Sequence variants of a nanobody against bacterial ribosomal protein uL18

Target, large ribosomal subunit protein uL18: MVEVAKKTKRESWLGRKNRVRKKARGDQEKPRLAVYRSGKHIYAQIIDDIAGTTVTAASSREKEFLSSAGDSKGSDKDGAGKVGTLLGERAKAKGVERVVFDRNGFLYHGRVKALADAVREEGVKF

Starting binder, a 126-residue nanobody (VHH): EVQLLESGGGEVQPGGSLRLSCAASGFTFKSYHMSWYRQAPGKQREWVSTILTVGIAEYAESVKGRFTISRDNAKNTLYLQMSSLRAEDTAVYYCAARRVGRIRGSAKSPSAYDYWGQGTLVTVKP

In silico complex, binder last:
């Protein structure tokens, strides 16, 4: 049993983020779906790492979400799902069929999972 | 049998307002992203606005701030509130539906849509 001092949420996140970044790279055919969340908001980008460009993105801070999400917020699973639906639709509009999922060190549950599930429901494979 | 029936078109003066409706039947309305398209005489059919199943809306740049798309899933009805109308908005307006997760290619392409209405004419007088 290894006794390790308890890390802060940020320190744990940075450790997970660094490991994932080293392994997850996207290209034109299978770009990277990168997710970031804070206490109030959730963000996602689809990135072609080879070209160094963002193919598309969605977040709970953008006008399209704020003006039409109703009671849903970036801090809850329902809002994260709406961001995922918006991202998935935009991705498919750009011809994205598959992604490499990069949870950016965040655990695959809660809002991150809700976003990812909604992206899958739009027909993006990963 | 699937039907999309547009109504609410007519003649208006520049700066005027109209509200279009699209009554849907024969399919599970809440499982479809809904869009308005328009076609002016001699022009290609063009995308105007989309409202996702979750209520998030997007607009063509030419109509942002003037048009509002909405949906009532309980009534299986799509709406387009048009204001500050211009001569350039003269067109036949079409209601279109596409199922979540069924996009092949661009989501703004007319070929992405499963069902179309017959159209309603909007004329903005010179």
């Amino acid at each position: 049993m290894v006794e390790v001092a308890k890390k802060t949420k940020r320190e744990s996140w940075l450790g997970r983020k660094n490991r994932v970044r080293k392994k997850a790279r996207g290209d034109q055919e299978k770009p990277r779906l990168a997710v970031y969340r804070s206490g109030k908001h959730i963000y996602a980008q689809i990135i072609d790492d080879i070209a160094g460009t963002t193919v598309t993105a969605a977040s709970s801070r953008e006008k399209e979400f704020l003006s039409s999400a109703g009671d849903s917020k970036g801090s809850d699973k329902d809002g994260a799902g709406k961001v995922g639906t918006l991202l998935g639709e935009r991705a498919k509009a750009k011809g994205v069929e598959r992604v490499v999922f990069d949870r950016n060190g965040f655990l695959y549950h809660g809002r991150v999972k809700a976003l990812a599930d909604a992206v899958r429901e739009e027909g993006v494979k990963f | 049998e699937v039907q999309l029936l547009e109504s609410g078109g007519g003649e208006v003066q520049p700066g005027g307002s109209l509200r279009l409706s699209c009554a849907a039947s024969g399919f599970t309305f809440k499982s479809y992203h809904m869009s308005w398209y328009r076609q002016a005489p001699g022009k290609q059919r063009e995308w105007v606005s989309t409202i996702l199943t979750v209520g998030i809306a997007e607009y063509a740049e030419s109509v942002k701030g003037r048009f509002t798309i909405s949906r009532d899933n309980a009534k299986n009805t799509l709406y387009l509130q048009m204001s500050s109308l211009r001569a350039e908005d003269t067109a036949v307006y079409y209601c279109a539906a596409r199922r979540v997760g069924r996009i092949r290619g661009s989501a703004k392409s007319p070929s992405a849509y499963d069902y179309w209405g017959q159209g309603t004419l909007v004329t903005v007088k010179p």

The site was a mostly helical surface of the target, where F65, T85, L86 and A93 lay among acidic residues (E64, E89, E121, E122) and basic ones (K82, R90, K92). The binder's CDR2 covered the area around target L86, its CDR1 reached E122, and its CDR3 met E89, K92, A93 and E122. Residues are numbered sequentially along each chain, without an antibody numbering scheme. All structures and binding outcomes here were computed, and none was measured. Each candidate was made from the working design, meaning the best so far, and compared with it.

1. With T53->G + A107->S in the binder, the prediction was looser binding. T53 in CDR2 had only grazed target T85, while A107 in CDR3 had rested against target A93. The candidate had no reliable pose from which to read new contacts. Glycine may have made CDR2 too flexible, or serine may have suited the small nonpolar contact less well. The starting sequence remained the working design.

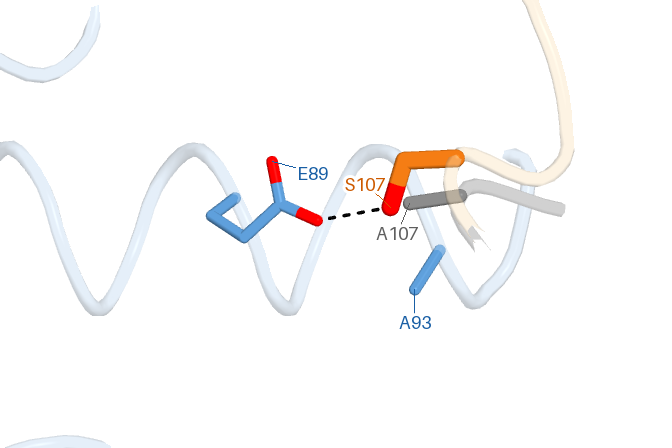
Binder replacement A107->S, with the old side chain in gray, the new one in orange, and target E89 and A93 in blue. The close-ups each come from a single predicted structure, whose polar contacts are dashed; only those that persist from model to model count as bonds in the text.

2. Under H33->R, predicted affinity moved sharply downward. H33 in CDR1 had formed a hydrogen bond to target E122, and with arginine the binder could not be placed with confidence. Arginine beside a glutamate looks attractive on charge alone, so the result suggested that the size and hydrogen-bonding geometry of the histidine ring mattered more.

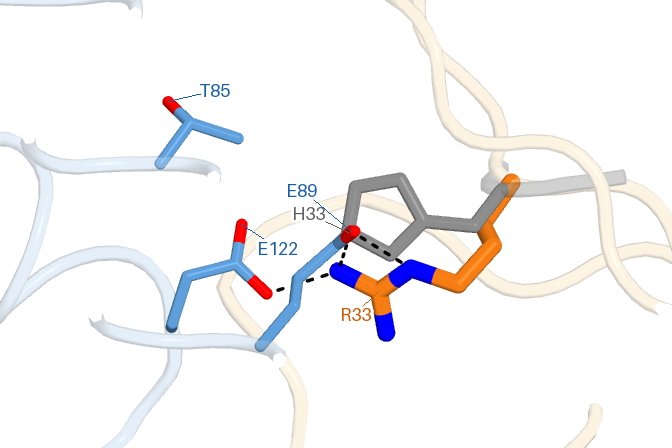
Binder replacement H33->R with target T85, E89 and E122.

3. L52->N + G105->Y was expected to lower affinity greatly. L52 in CDR2 had packed against target T85, L86 and E89, whereas G105 in CDR3 had only brushed target K92. No dependable pose emerged. A short polar amide was probably a poor substitute for leucine on that helix face, although the bulky tyrosine could also have disturbed CDR3.

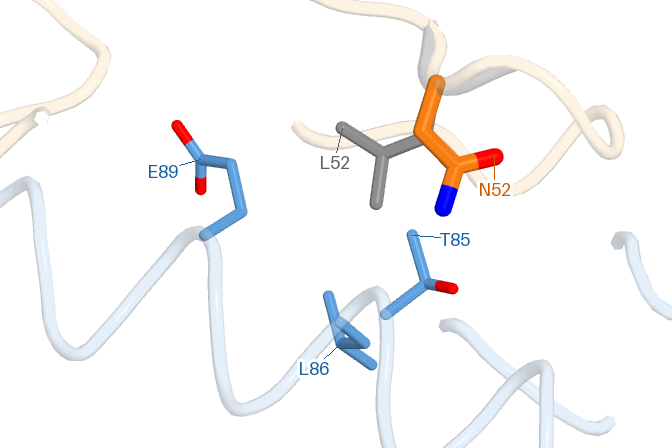
Binder replacement L52->N, laid onto the working design's pose, with target T85, L86 and E89.

4. Introducing L52->R + I56->H gave much looser modelled binding. Both CDR2 side chains had lain against target L86, and I56 had also reached target E64, F65, A69 and K82. The candidate's placement was uncertain. Putting charged and polar groups into this nonpolar cluster likely spoiled its packing, though the share of each replacement was unknown.

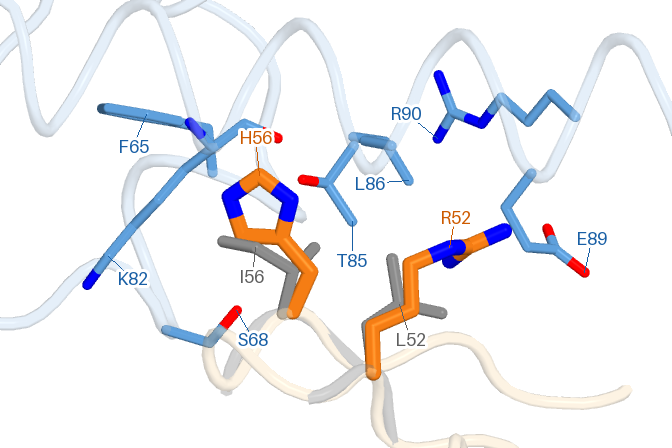
Binder replacements L52->R + I56->H, laid onto the working design's pose, with target F65, S68, K82, T85, L86, E89 and R90.

5. Under H33->K + A107->R, computed affinity fell steeply. The replacements removed the histidine that bonded to target E122 and the alanine that sat on target A93, and no convincing complex was predicted. Lysine may have failed to reproduce the histidine's geometry, and the arginine may have been unwelcome near target R90 and K92.

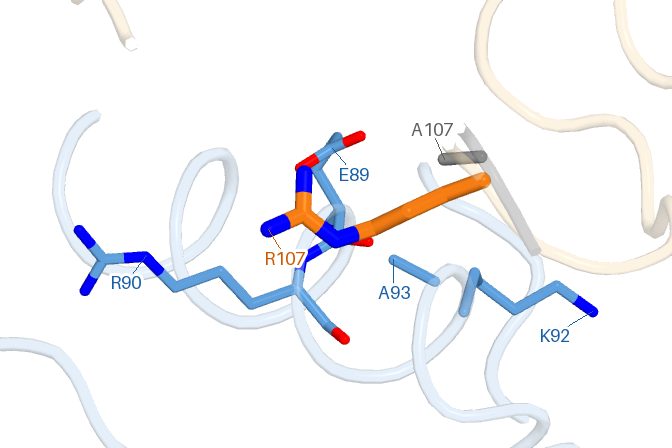
Binder replacement A107->R, laid onto the working design's pose, with target E89, R90, K92 and A93.

6. R98->Y was expected to raise affinity for the target. R98 in CDR3 had packed against target E89 and formed a salt bridge with it. Tyrosine kept the packing and made a hydrogen bond instead, while binder A107 lost its contact with target A93. A rigid ring plausibly covered the glutamate at less cost than a flexible arginine that had to be held still. This candidate became the working design.

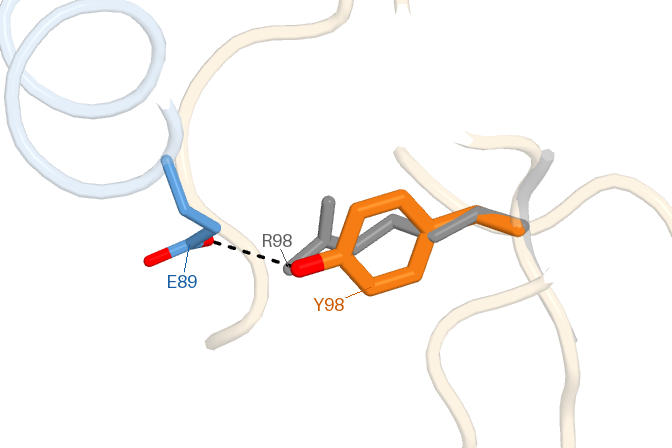
Binder replacement R98->Y with target E89.

7. With V54->H + G101->K, the model pointed to much looser binding. V54 in CDR2 had nestled against target K82 and T85, and G101 in CDR3 had made a backbone-to-backbone hydrogen bond with target E121. There was no trustworthy new pose. Histidine may have been too large for the valine's place, or lysine may have disfavored a backbone shape that glycine allowed.

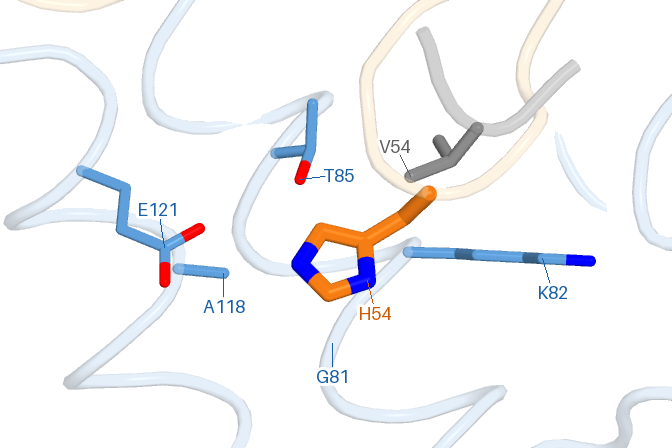
Binder replacement V54->H with target G81, K82, T85, A118 and E121.

8. Under G55->R, predicted affinity dropped a long way. G55 in CDR2 had made only a glancing contact with target S68, and the candidate could not be positioned reliably, so the contacts did not explain the loss. One possibility was that this turn needed glycine's small size or backbone freedom to present the neighboring V54 and I56.

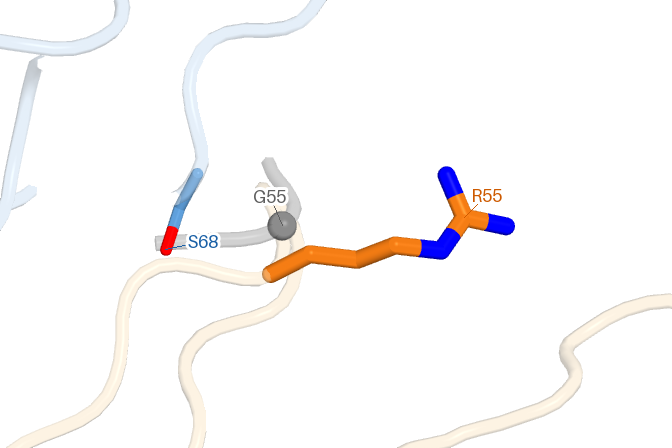
Binder replacement G55->R with target S68.

9. Y98->D + G101->W was expected to weaken binding severely. Y98 had bonded to and covered target E89, and G101 had paired with the backbone of target E121. The new binding mode was unresolved. Aspartate would have put a negative charge near E89, and tryptophan would have crowded a close backbone approach, so either could have been responsible.

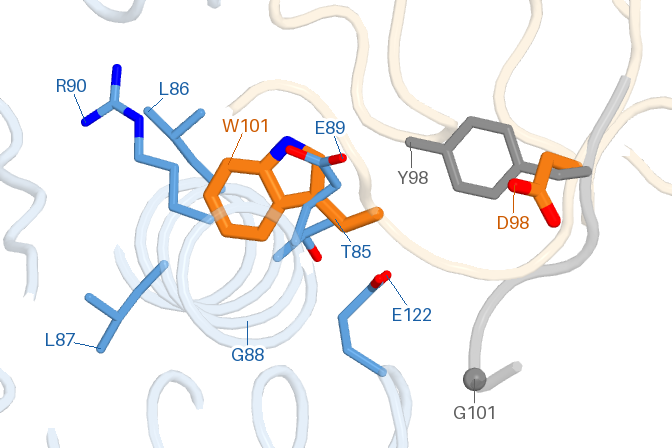
Binder replacements Y98->D + G101->W, laid onto the working design's pose, with target T85 through R90 and E122.

10. Introducing L52->Q + G55->V led to far looser predicted binding. This removed both the leucine lying on target T85, L86 and E89 and the glycine beside target S68, leaving no credible pose. The result fitted a need for a nonpolar residue at 52, but that position was never changed alone, and a branched valine in the turn might have been enough.

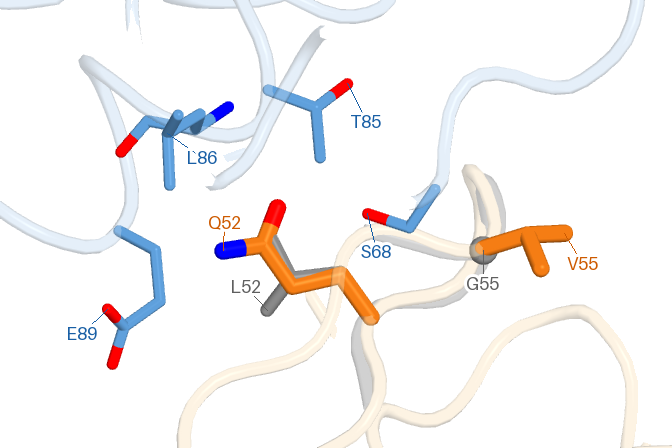
Binder replacements L52->Q + G55->V, laid onto the working design's pose, with target S68, T85, L86 and E89.

11. Under H33->G + A57->S, modelled affinity moved far downward. Glycine had no side chain to take over the hydrogen bond to target E122. A57 in CDR2 had bonded to target S68 through its backbone, which serine could in principle also do. That made the missing histidine the likelier cause, though the pose was too uncertain to check.

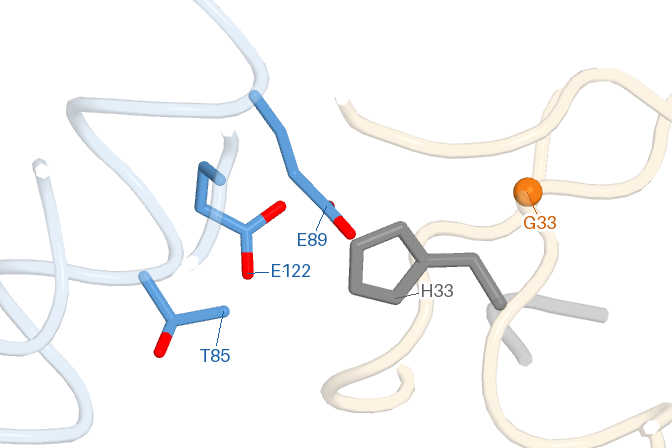
Binder replacement H33->G with target T85, E89 and E122.

12. Y98->K was expected to lower affinity. Lysine formed a salt bridge with target E89 but lacked the tyrosine's packing. Elsewhere, binder I56 lost contact with target A69, and binder E58 no longer sat close to the like charge of target E64. As with the original arginine, charge pairing at 98 seemed to be worth less than a ring that both packed and hydrogen bonded.

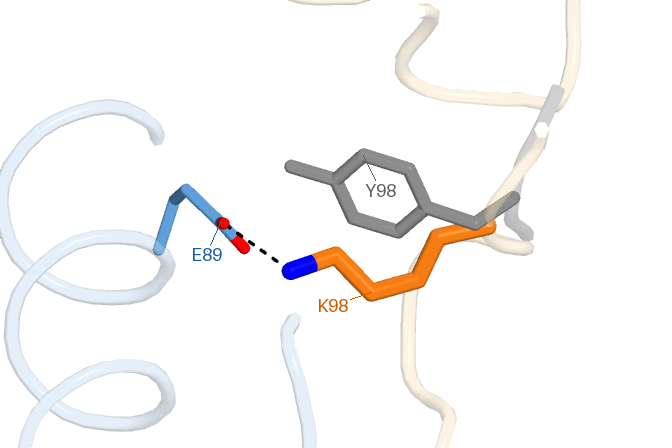
Binder replacement Y98->K with target E89.

13. With V100->K + R102->T, the prediction was tighter binding. In the working design, V100 in CDR3 had only skimmed target E121 and E122, whereas lysine reached E121 and formed a salt bridge. R102 had made a backbone hydrogen bond to target K92, and threonine held no lasting contact. The salt bridge was a plausible source of the gain, but removing a positive charge near K92 may also have helped. Both replacements were carried forward.

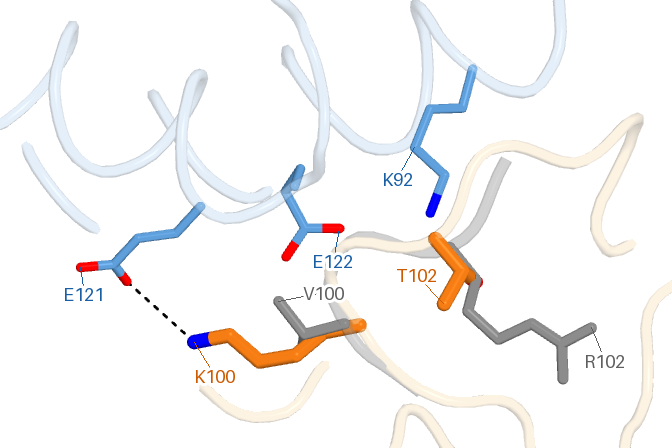
Binder replacements V100->K + R102->T with target K92, E121 and E122.

14. Under Y98->A, computed affinity moved downward. Alanine lost both the hydrogen bond and the packing against target E89 and found no stable contact in their place. Since this replacement was made alone, it supported a direct contribution from the tyrosine side chain, which stayed in the working design.

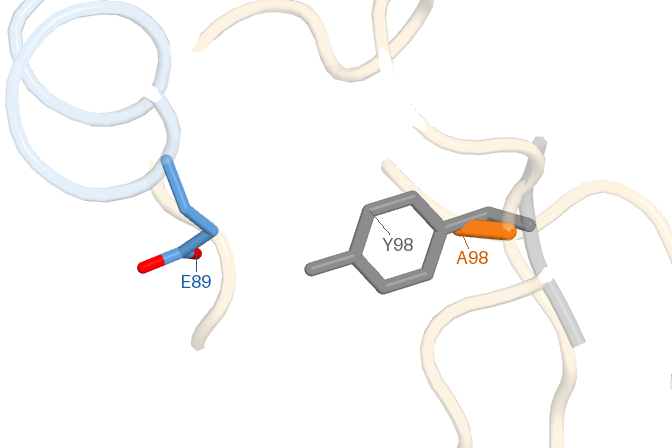
Binder replacement Y98->A with target E89.

15. H33->N + A57->Q was expected to cut affinity sharply. Asparagine lost the hydrogen bond to target E122 and merely grazed target E89, while Q57 kept the backbone bond to target S68. CDR2 packing also thinned, as binder L52 left target T85 and binder I56 left target A69 and K82. H33 may have helped seat the neighboring loop, although the larger residue at 57 could also have shifted it.

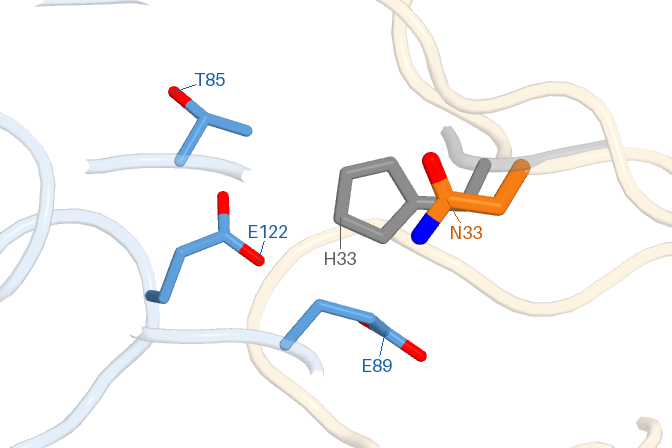
Binder replacement H33->N with target T85, E89 and E122.

16. Introducing E58->L + T102->S gave tighter modelled binding. E58 in CDR2 had formed a salt bridge with target R90 but had also sat close to the negative charge of target E64. Leucine gave up both interactions and packed against target E64 and L86. In CDR3, S102 restored the backbone hydrogen bond to target K92, S106 gained packing on target K92 and A93, and A107 gained a backbone hydrogen bond to target E89. Relief of repulsion, nonpolar packing and a better seated CDR3 could all have contributed. Both replacements were kept.

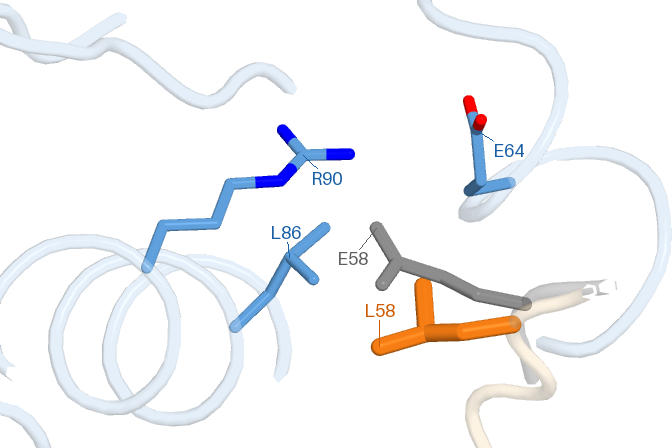
Binder replacement E58->L with target E64, L86 and R90.

Candidate 16 was the best design overall. It differed from the start by E58->L + R98->Y + V100->K + R102->S, had a confidently modelled interface, and was predicted to bind far better.

Its sequence: EVQLLESGGGEVQPGGSLRLSCAASGFTFKSYHMSWYRQAPGKQREWVSTILTVGIALYAESVKGRFTISRDNAKNTLYLQMSSLRAEDTAVYYCAAYRKGSIRGSAKSPSAYDYWGQGTLVTVKP

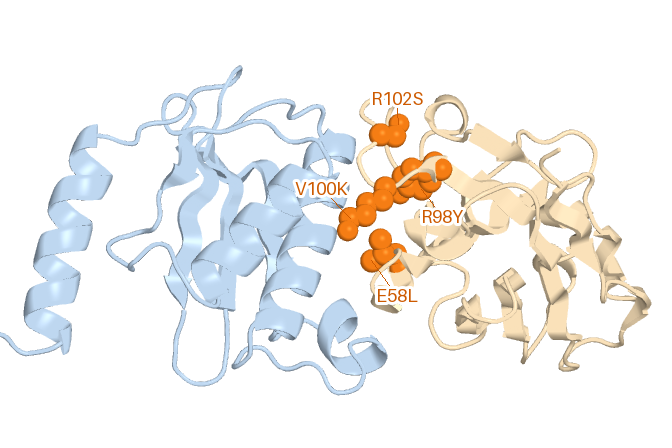
The whole final complex, with the target in pale blue, the binder in pale orange, and the side chains that differ from the start as orange spheres.

For this target, the predictions favored a nonpolar CDR2 face, with binder L52, V54, I56 and L58 covering target L86 and its surroundings, from F65 to K82 and T85. Around that patch they favored specific partners for the target's glutamates: histidine at binder position 33 for E122, tyrosine at 98 for E89, and lysine at 100 for E121. Small binder residues at 57, 102 and 107 accompanied backbone hydrogen bonds to target S68, K92 and E89, and binder S106 added packing on K92 and A93. Support was most direct for H33, G55 and Y98, which were each changed alone, while the other preferences rested on paired replacements and modelled contacts.

The predictions argued against replacing binder H33, putting polar or charged side chains at 52, 54 or 56, or adding bulk at G55 or G101. They also gave little reason to add positive charge simply because a target glutamate was near. Lysine was part of a predicted gain at 100, where it displaced only a marginal contact, but basic side chains fared worse than histidine at 33 and tyrosine at 98.